# Designing a minibinder against a YbjN domain protein

The target was a YbjN domain-containing protein from Bacillota, possibly a single domain of a longer chain.

Target sequence: MGRNYNQEIAMCIKNFLEKDEWQFDFEEDKGVFHFGLTLHNKIKSLEYHIVVREYDYTSYGVIPISADECKAEMAEFLTRTNYGLNNGNFELDYRDGEIRYKCFVNCDGVMPGEQIVKDSIYLPAMVVRHYADGILAVIFGMKTPEQAVKDCEEAE

Starting binder, 78 residues: HELSPEEAFRVRKDEAQAEALQAVAEAESEEELREKLRDILDKLIEYGMDLAVFVEGAENQEEAKEQLVDILVDILQQ

Folding the sequences together gives this model.
Amino acid sequence: MGRNYNQEIAMCIKNFLEKDEWQFDFEEDKGVFHFGLTLHNKIKSLEYHIVVREYDYTSYGVIPISADECKAEMAEFLTRTNYGLNNGNFELDYRDGEIRYKCFVNCDGVMPGEQIVKDSIYLPAMVVRHYADGILAVIFGMKTPEQAVKDCEEAE
Amino acid sequence: HELSPEEAFRVRKDEAQAEALQAVAEAESEEELREKLRDILDKLIEYGMDLAVFVEGAENQEEAKEQLVDILVDILQQ
Repeated sequence: MGRNYNQEIAMCIKNFLEKDEWQFDFEEDKGVFHFGLTLHNKIKSLEYHIVVREYDYTSYGVIPISADECKAEMAEFLTRTNYGLNNGNFELDYRDGEIRYKCFVNCDGVMPGEQIVKDSIYLPAMVVRHYADGILAVIFGMKTPEQAVKDCEEAE
Repeated sequence: HELSPEEAFRVRKDEAQAEALQAVAEAESEEELREKLRDILDKLIEYGMDLAVFVEGAENQEEAKEQLVDILVDILQQ
């Protein structure tokens, strides 16, 4: 039966993951990739979900730590952080406090090149590493969201 | 008017968070900061937070607490 996603886009992602030697699962019936990455950071890992559609795909890097107990403060931190990001953004699920980084890739009219696929996977890791101290400070109530963002961005 | 268990937990958590911000601002040495962080983390354990999710290899909440204190001190002293 036909699939509800573009198999050429999925093949581009699969080829990159195989070439870059990732261990991953692909749900062929749904067009979803699953894999993990160890960050070697205060936030220890990301769980990736890449969702392929007919004309695009979205790479999600899910942080293994929930903000369920501090959603308002985390929402402020992530909103302030997102304002300065050029590619992708953080999302907060208000139902359970899940935090994820989202990279959307438009493939309408062109298949994604190897570097585009790589960036959509590596950027979540880079951004999460950069803001990890702030995320933890907010979870434990040790900085206001505004101060946490400033400290992360001044550490550059 | 009596608060539900969920409401009472949320109120106590909000109070602990406000105390944490003040305690961190008032610490005058690393030793004092570590003591204040332990007090805060002890309250969070009492309120049901599992500290093991933030660290690696801890056998119990007390070991997780000590590792987490190191992590939080590093964050605060940057």

The site combined the target's helical residues D133, L136, A137, I139 and F140 with loops carrying K42, K44, I65, D68, E69 and G141 through T144. Every structure and every change in binding described here was computed, and none was checked by measurement. Each candidate was made from the best design so far, the current lead, and compared with it.

## Helix 3 and the target's K42

Provided I75V was present, the binder's hold was predicted to loosen. In helix 3, I75 had rested against the target's K42, D133 and L136. Valine is a carbon shorter and may have underfilled that space, though the candidate could not be placed reliably on the target.

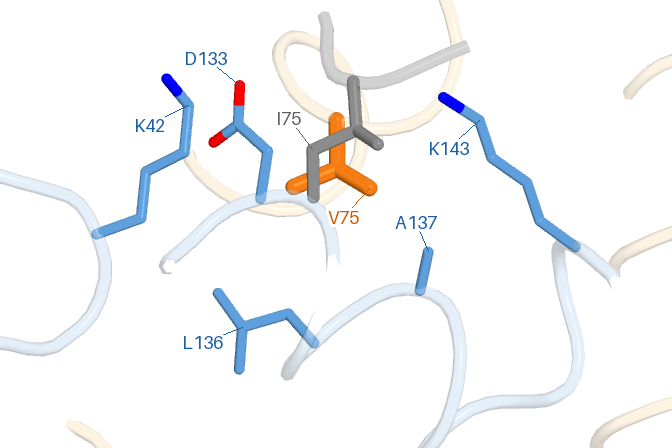
I75V near the target's K42, D133 and L136, with the old side chain gray, the new one orange and target residues blue. Here and below, any dashes link polar atoms that lie close in one sampled model; the text goes by what most predictions agree on, which may be fewer bonds.

Here I71E lowered predicted binding. I71, a turn earlier in helix 3, had leaned on the target's K42. Glutamate could in principle pair with lysine, but no dependable complex emerged, perhaps because this spot needed a nonpolar partner for the lysine's carbon chain.

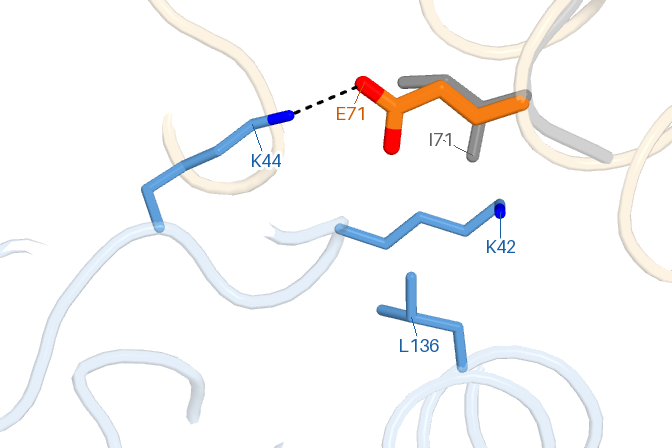
I71E beside the target's K42, K44 and L136.

## Around the target's G141 and M142, and the binder's loops

A20V/L37Y was flagged as probably looser than the current lead. A20 in helix 1 had grazed the target's F140 and G141, while L37 in helix 2 had met M142. Both edits added bulk and either could have caused crowding, but the binding mode became uncertain.

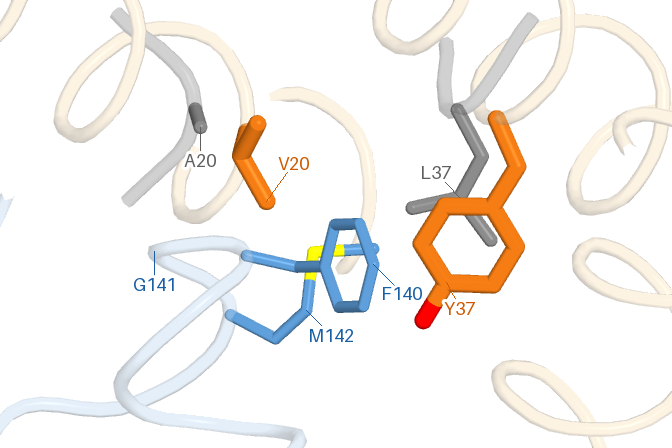
A20V/L37Y with the target's F140, G141 and M142.

Basically, L76R/Q78Y pushed predicted binding downward. L76, at the end of helix 3, had lain against the target's M142 and K143, and the terminal Q78 had hydrogen-bonded to D133. No trustworthy arrangement was found. Arginine near K143 may have been repelled, or tyrosine may have missed the hydrogen bond.

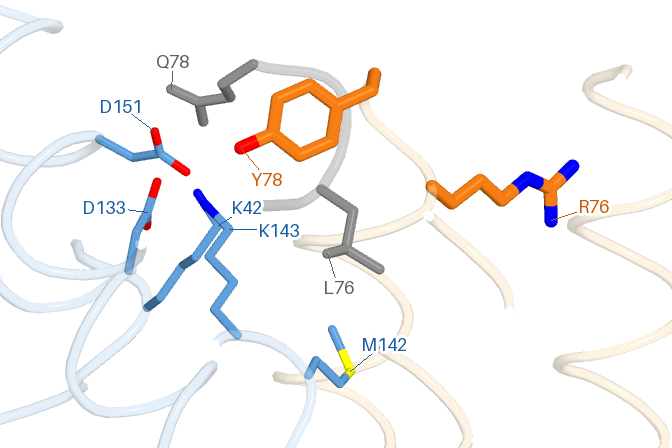
L76R/Q78Y overlaid on the earlier design's pose, near the target's D133, M142 and K143.

With S29D/E56G present, the modelled hold loosened. Both were loop positions: S29 had no lasting target contact, and E56 had touched the target's K44. Glycine removed that side chain and may have made the loop floppier, but the placement was unreliable and neither edit could be singled out.

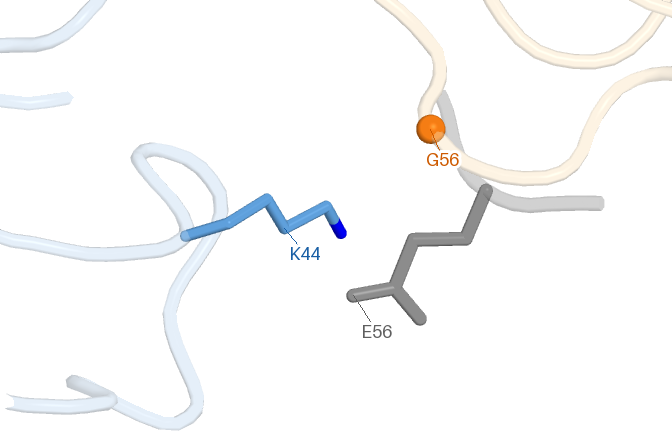
E56G overlaid on the earlier design's pose, beside the target's K44.

Here A20E reduced computed binding. It put a long, charged side chain where helix 1's alanine had skimmed the target's F140 and G141, and the complex became uncertain. As with valine, limited room was a plausible cause.

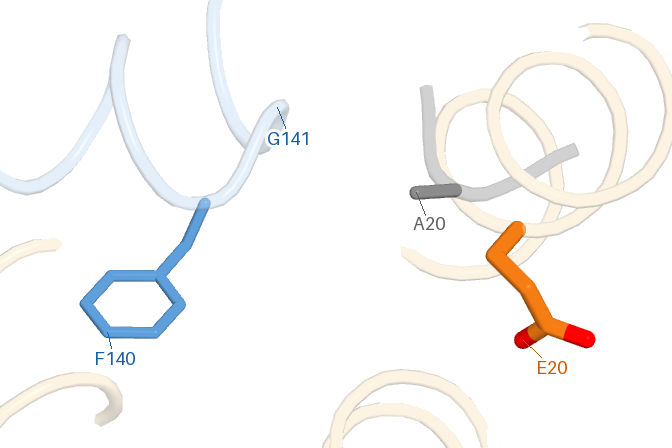
A20E facing the target's F140 and G141.

E56K came out as probably looser than the current lead. It reversed the charge of the loop residue next to the target's K44, and no clear binding mode remained. This and the glycine candidate both suggested that an acid suited that neighbour. The starting design remained the lead.

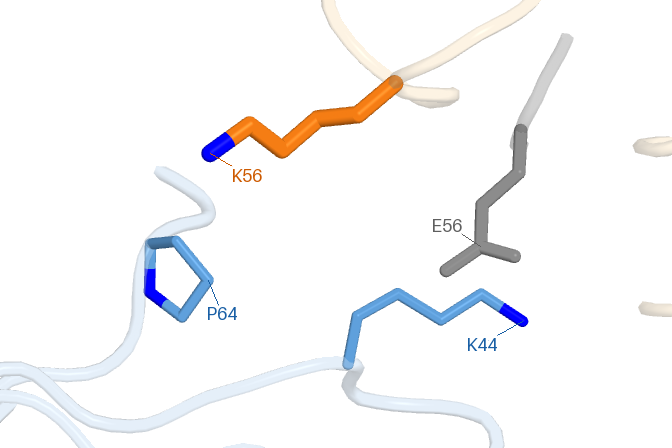
E56K overlaid on the earlier design's pose, near the target's K44 and P64.

## Helices 1 and 3 around the target's E69 and F140

K13M/Q17R pushed predicted binding sharply upward and became the current lead. In helix 1, M13 kept the lysine's contact with the target's E69. Q17 had met only G141, whereas R17 lay along E69, C70, F140 and G141 and hydrogen-bonded to the E69 backbone. The binder's V24 also gained contact with M142, and its M49 with F140. Arginine's reach and hydrogen-bond donors offered a likely explanation, although the edits came together.

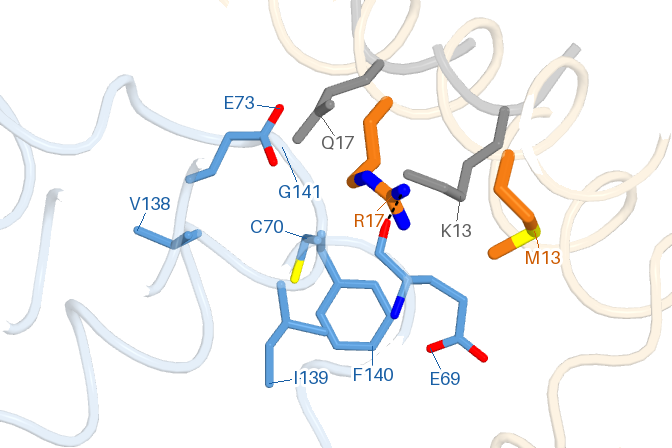
K13M/Q17R with the target's E69, C70, F140 and G141.

Once L68A was present, the hold was expected to loosen greatly. L68 in helix 3 had pressed on the target's F140, and alanine no longer did so steadily. The binder's L21 also lost its backbone hydrogen bond to G141, and V24 its contact with M142. A gap beside the aromatic ring apparently unsettled the neighbouring interface.

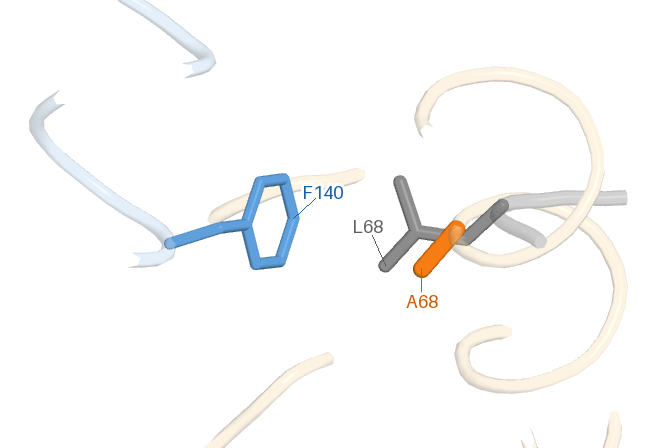
L68A beside the target's F140.

Here M13N/I75F lowered predicted binding steeply. Helix 1's M13 had touched the target's E69, and helix 3's I75 had fitted against K42, D133 and L136. The candidate had no reliable placement. Asparagine may have been too short, or phenylalanine too bulky.

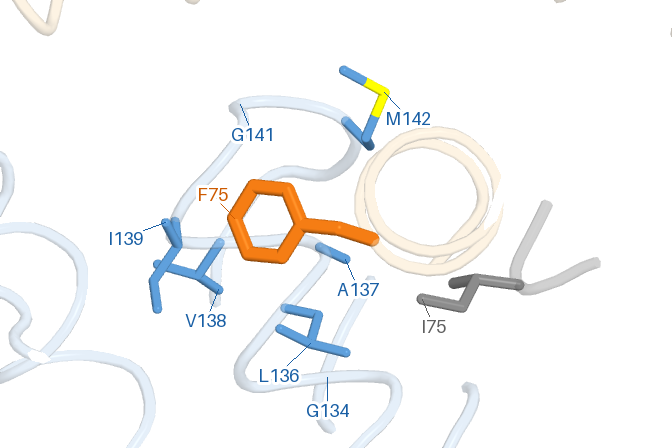
I75F overlaid on the earlier design's pose, near the target's L136, A137 and M142.

F9Y/I75E was flagged as probably far looser than the current lead. F9 in helix 1 had rested on the target's E69, and tyrosine added a hydroxyl there. Glutamate at 75 brought charge toward the target's nonpolar L136 and acidic D133. That seemed the likelier problem, but the edits were not separated and the complex was uncertain.

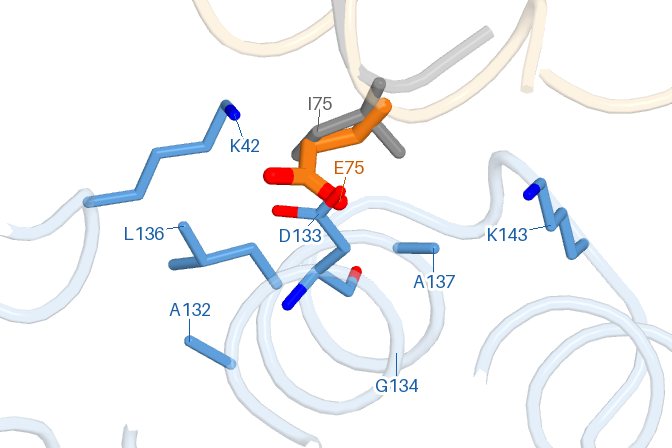
I75E among the target's K42, D133 and L136.

Basically, I71V left predicted binding about where it was, and the lead stayed unchanged. Valine kept helix 3's contact with the target's K42. Set beside I71E, this suggested that nonpolar character mattered more here than exact length.

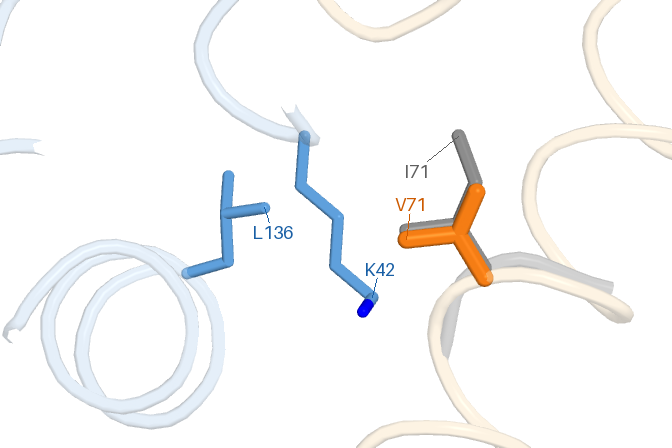
I71V beside the target's K42 and L136.

## The loop facing the target's I65, and helix 1

Provided F54D was present, the modelled hold weakened greatly. The loop residue F54 had spanned the target's I65, L136, I139 and F140, while aspartate retained only I65. The binder's L44 also lost F140, and L21 its backbone bond to G141. A small charged group was presumably a poor cover for this hydrophobic patch.

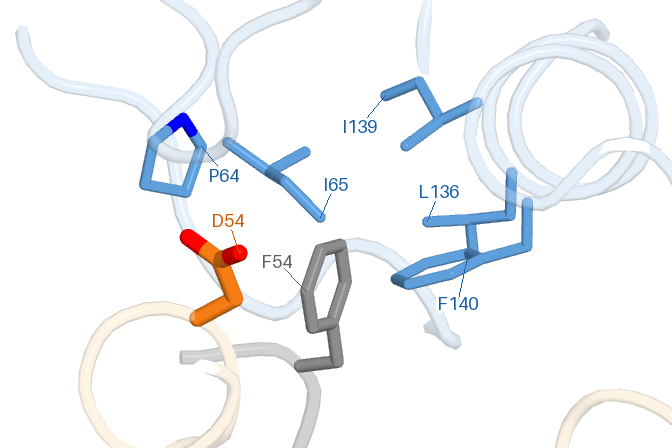
F54D with the target's I65, L136, I139 and F140.

Here R17N cut computed binding sharply. Helix 1's arginine had bonded to the target's E69 backbone and stretched across C70, F140 and G141. With asparagine, no convincing complex formed in the model, which supported a need for length, positive charge or both.

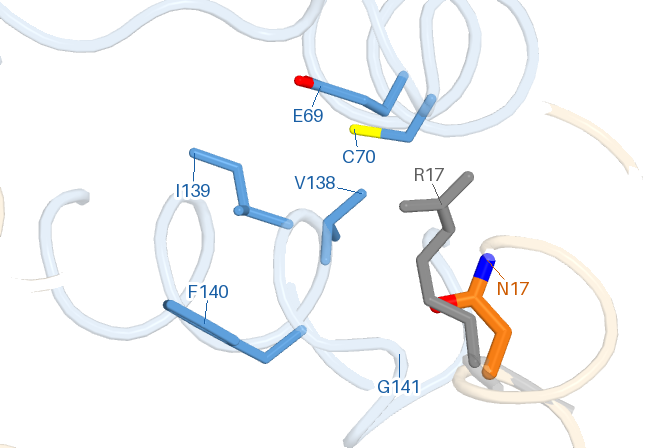
R17N near the target's E69, C70, F140 and G141.

F9L/D14K was flagged as probably tighter and became the current lead. In helix 1, leucine gave up F9's contact with the target's E69, and K14 only brushed E69, as aspartate had. The binder's M13 gained contact with I139. R17 formed a salt bridge with E73 and moved its backbone partner from E69 to V138, while L21 lost its G141 bond and K143 contact. More positive charge near the target's acids may have helped, but neither edit was tested alone.

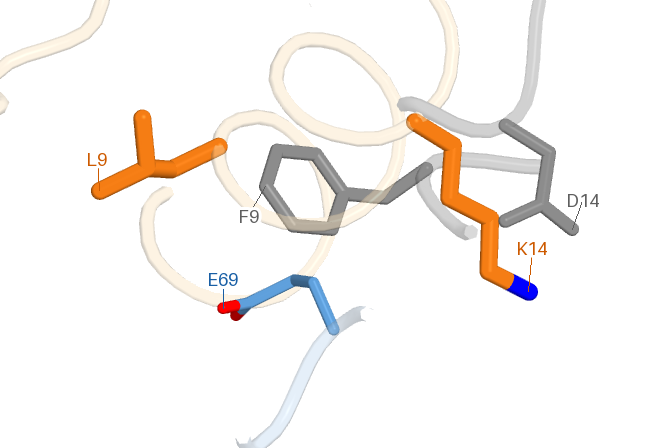
F9L/D14K near the target's E69.

Basically, V24I drove predicted binding far downward. Both side chains touched the target's M142 from helix 1, but the binder's I75 lost its own M142 contact. The extra carbon may have shifted the fit, though the contacts hardly explained so large a drop.

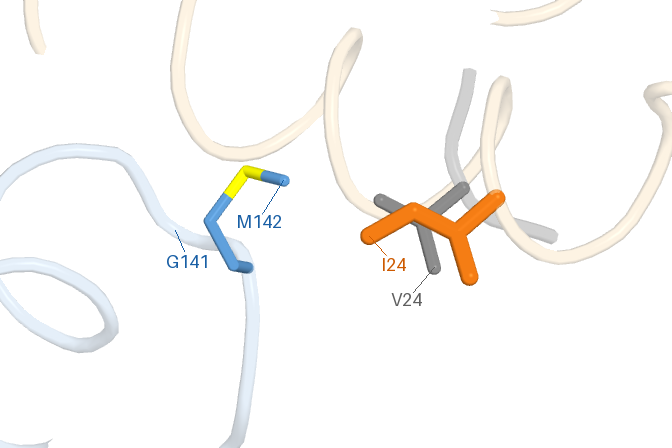
V24I beside the target's G141 and M142.

With V53P present, the hold was predicted to tighten, and this candidate became the current lead. The loop valine had grazed the target's I65, and proline lightly touched both P64 and I65. The binder's R17 returned to the E69 backbone from those of V138 and I139, A20 settled on G141, and L21 regained its G141 bond, while I75 lost M142. Proline may have stiffened the loop just before F54, since it added little direct contact.

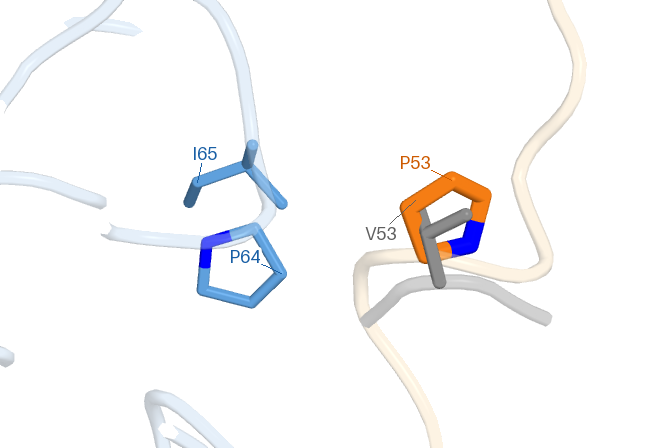
V53P near the target's P64 and I65.

Here R17K/V24I lowered modelled binding greatly. In helix 1, lysine bonded to the target's I139 backbone and still touched I139 and F140, but lacked arginine's links to E69, C70, E73 and G141. I24 still met M142. The binder's A20 lost G141, while L44 gained F140. V24I had already caused a large predicted drop alone, so lysine's share was unclear.

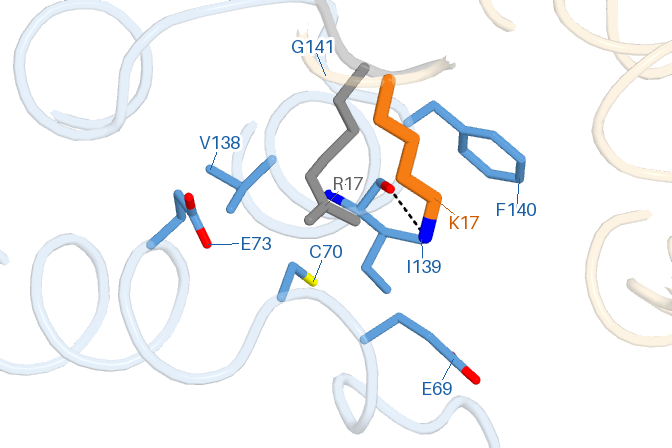
R17K with the target's E69, E73, I139 and F140.

M13R came out as probably tighter and became the current lead. Methionine in helix 1 had touched the target's E69 and I139, whereas arginine formed a salt bridge with E69, as did the binder's R10. A20 gained M142 and L44 gained F140, while R17 released C70, E73 and I139. Gathering positive charge around E69 plausibly outweighed those losses.

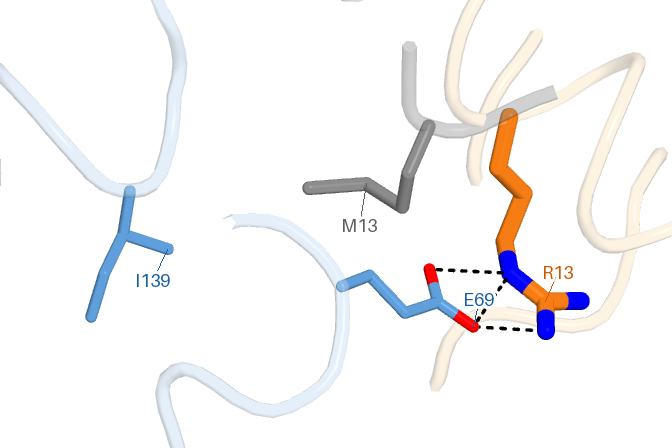
M13R near the target's E69 and I139.

## The whole interface

The best design overall carried F9L/K13R/D14K/Q17R/V53P relative to the start. It was predicted to bind far better, with a confidently modelled interface.

Final sequence: HELSPEEALRVRRKEARAEALQAVAEAESEEELREKLRDILDKLIEYGMDLAPFVEGAENQEEAKEQLVDILVDILQQ

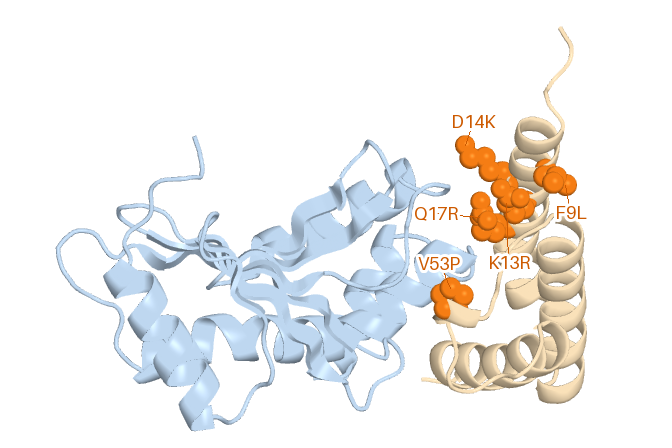
The final complex, with the target pale blue, the binder pale orange and side chains that differ from the start as orange spheres.

The predictions favored a hydrophobic surround for the target's F140, supplied by the binder's L41, L44, M49, F54, L68 and L72. Large nonpolar side chains at 54 and 68 had the clearest support. Along the target's G141 to K143, the model kept a small A20, leucines at 37, 72 and 76, and L21 with its backbone bond to G141.

At the target's E69, the predictions favored long, positive side chains, with the binder's R10, R13 and R17 all forming salt bridges. Near the target's K42, they favored isoleucine at binder position 75 and either isoleucine or valine at 71, with D74 supplying a salt bridge. Proline suited loop position 53.

The predictions argued against shrinking the binder's F54, L68, R17 or I75, enlarging A20 or V24, placing an acid at 71, or putting lysine at 56 beside the target's K44.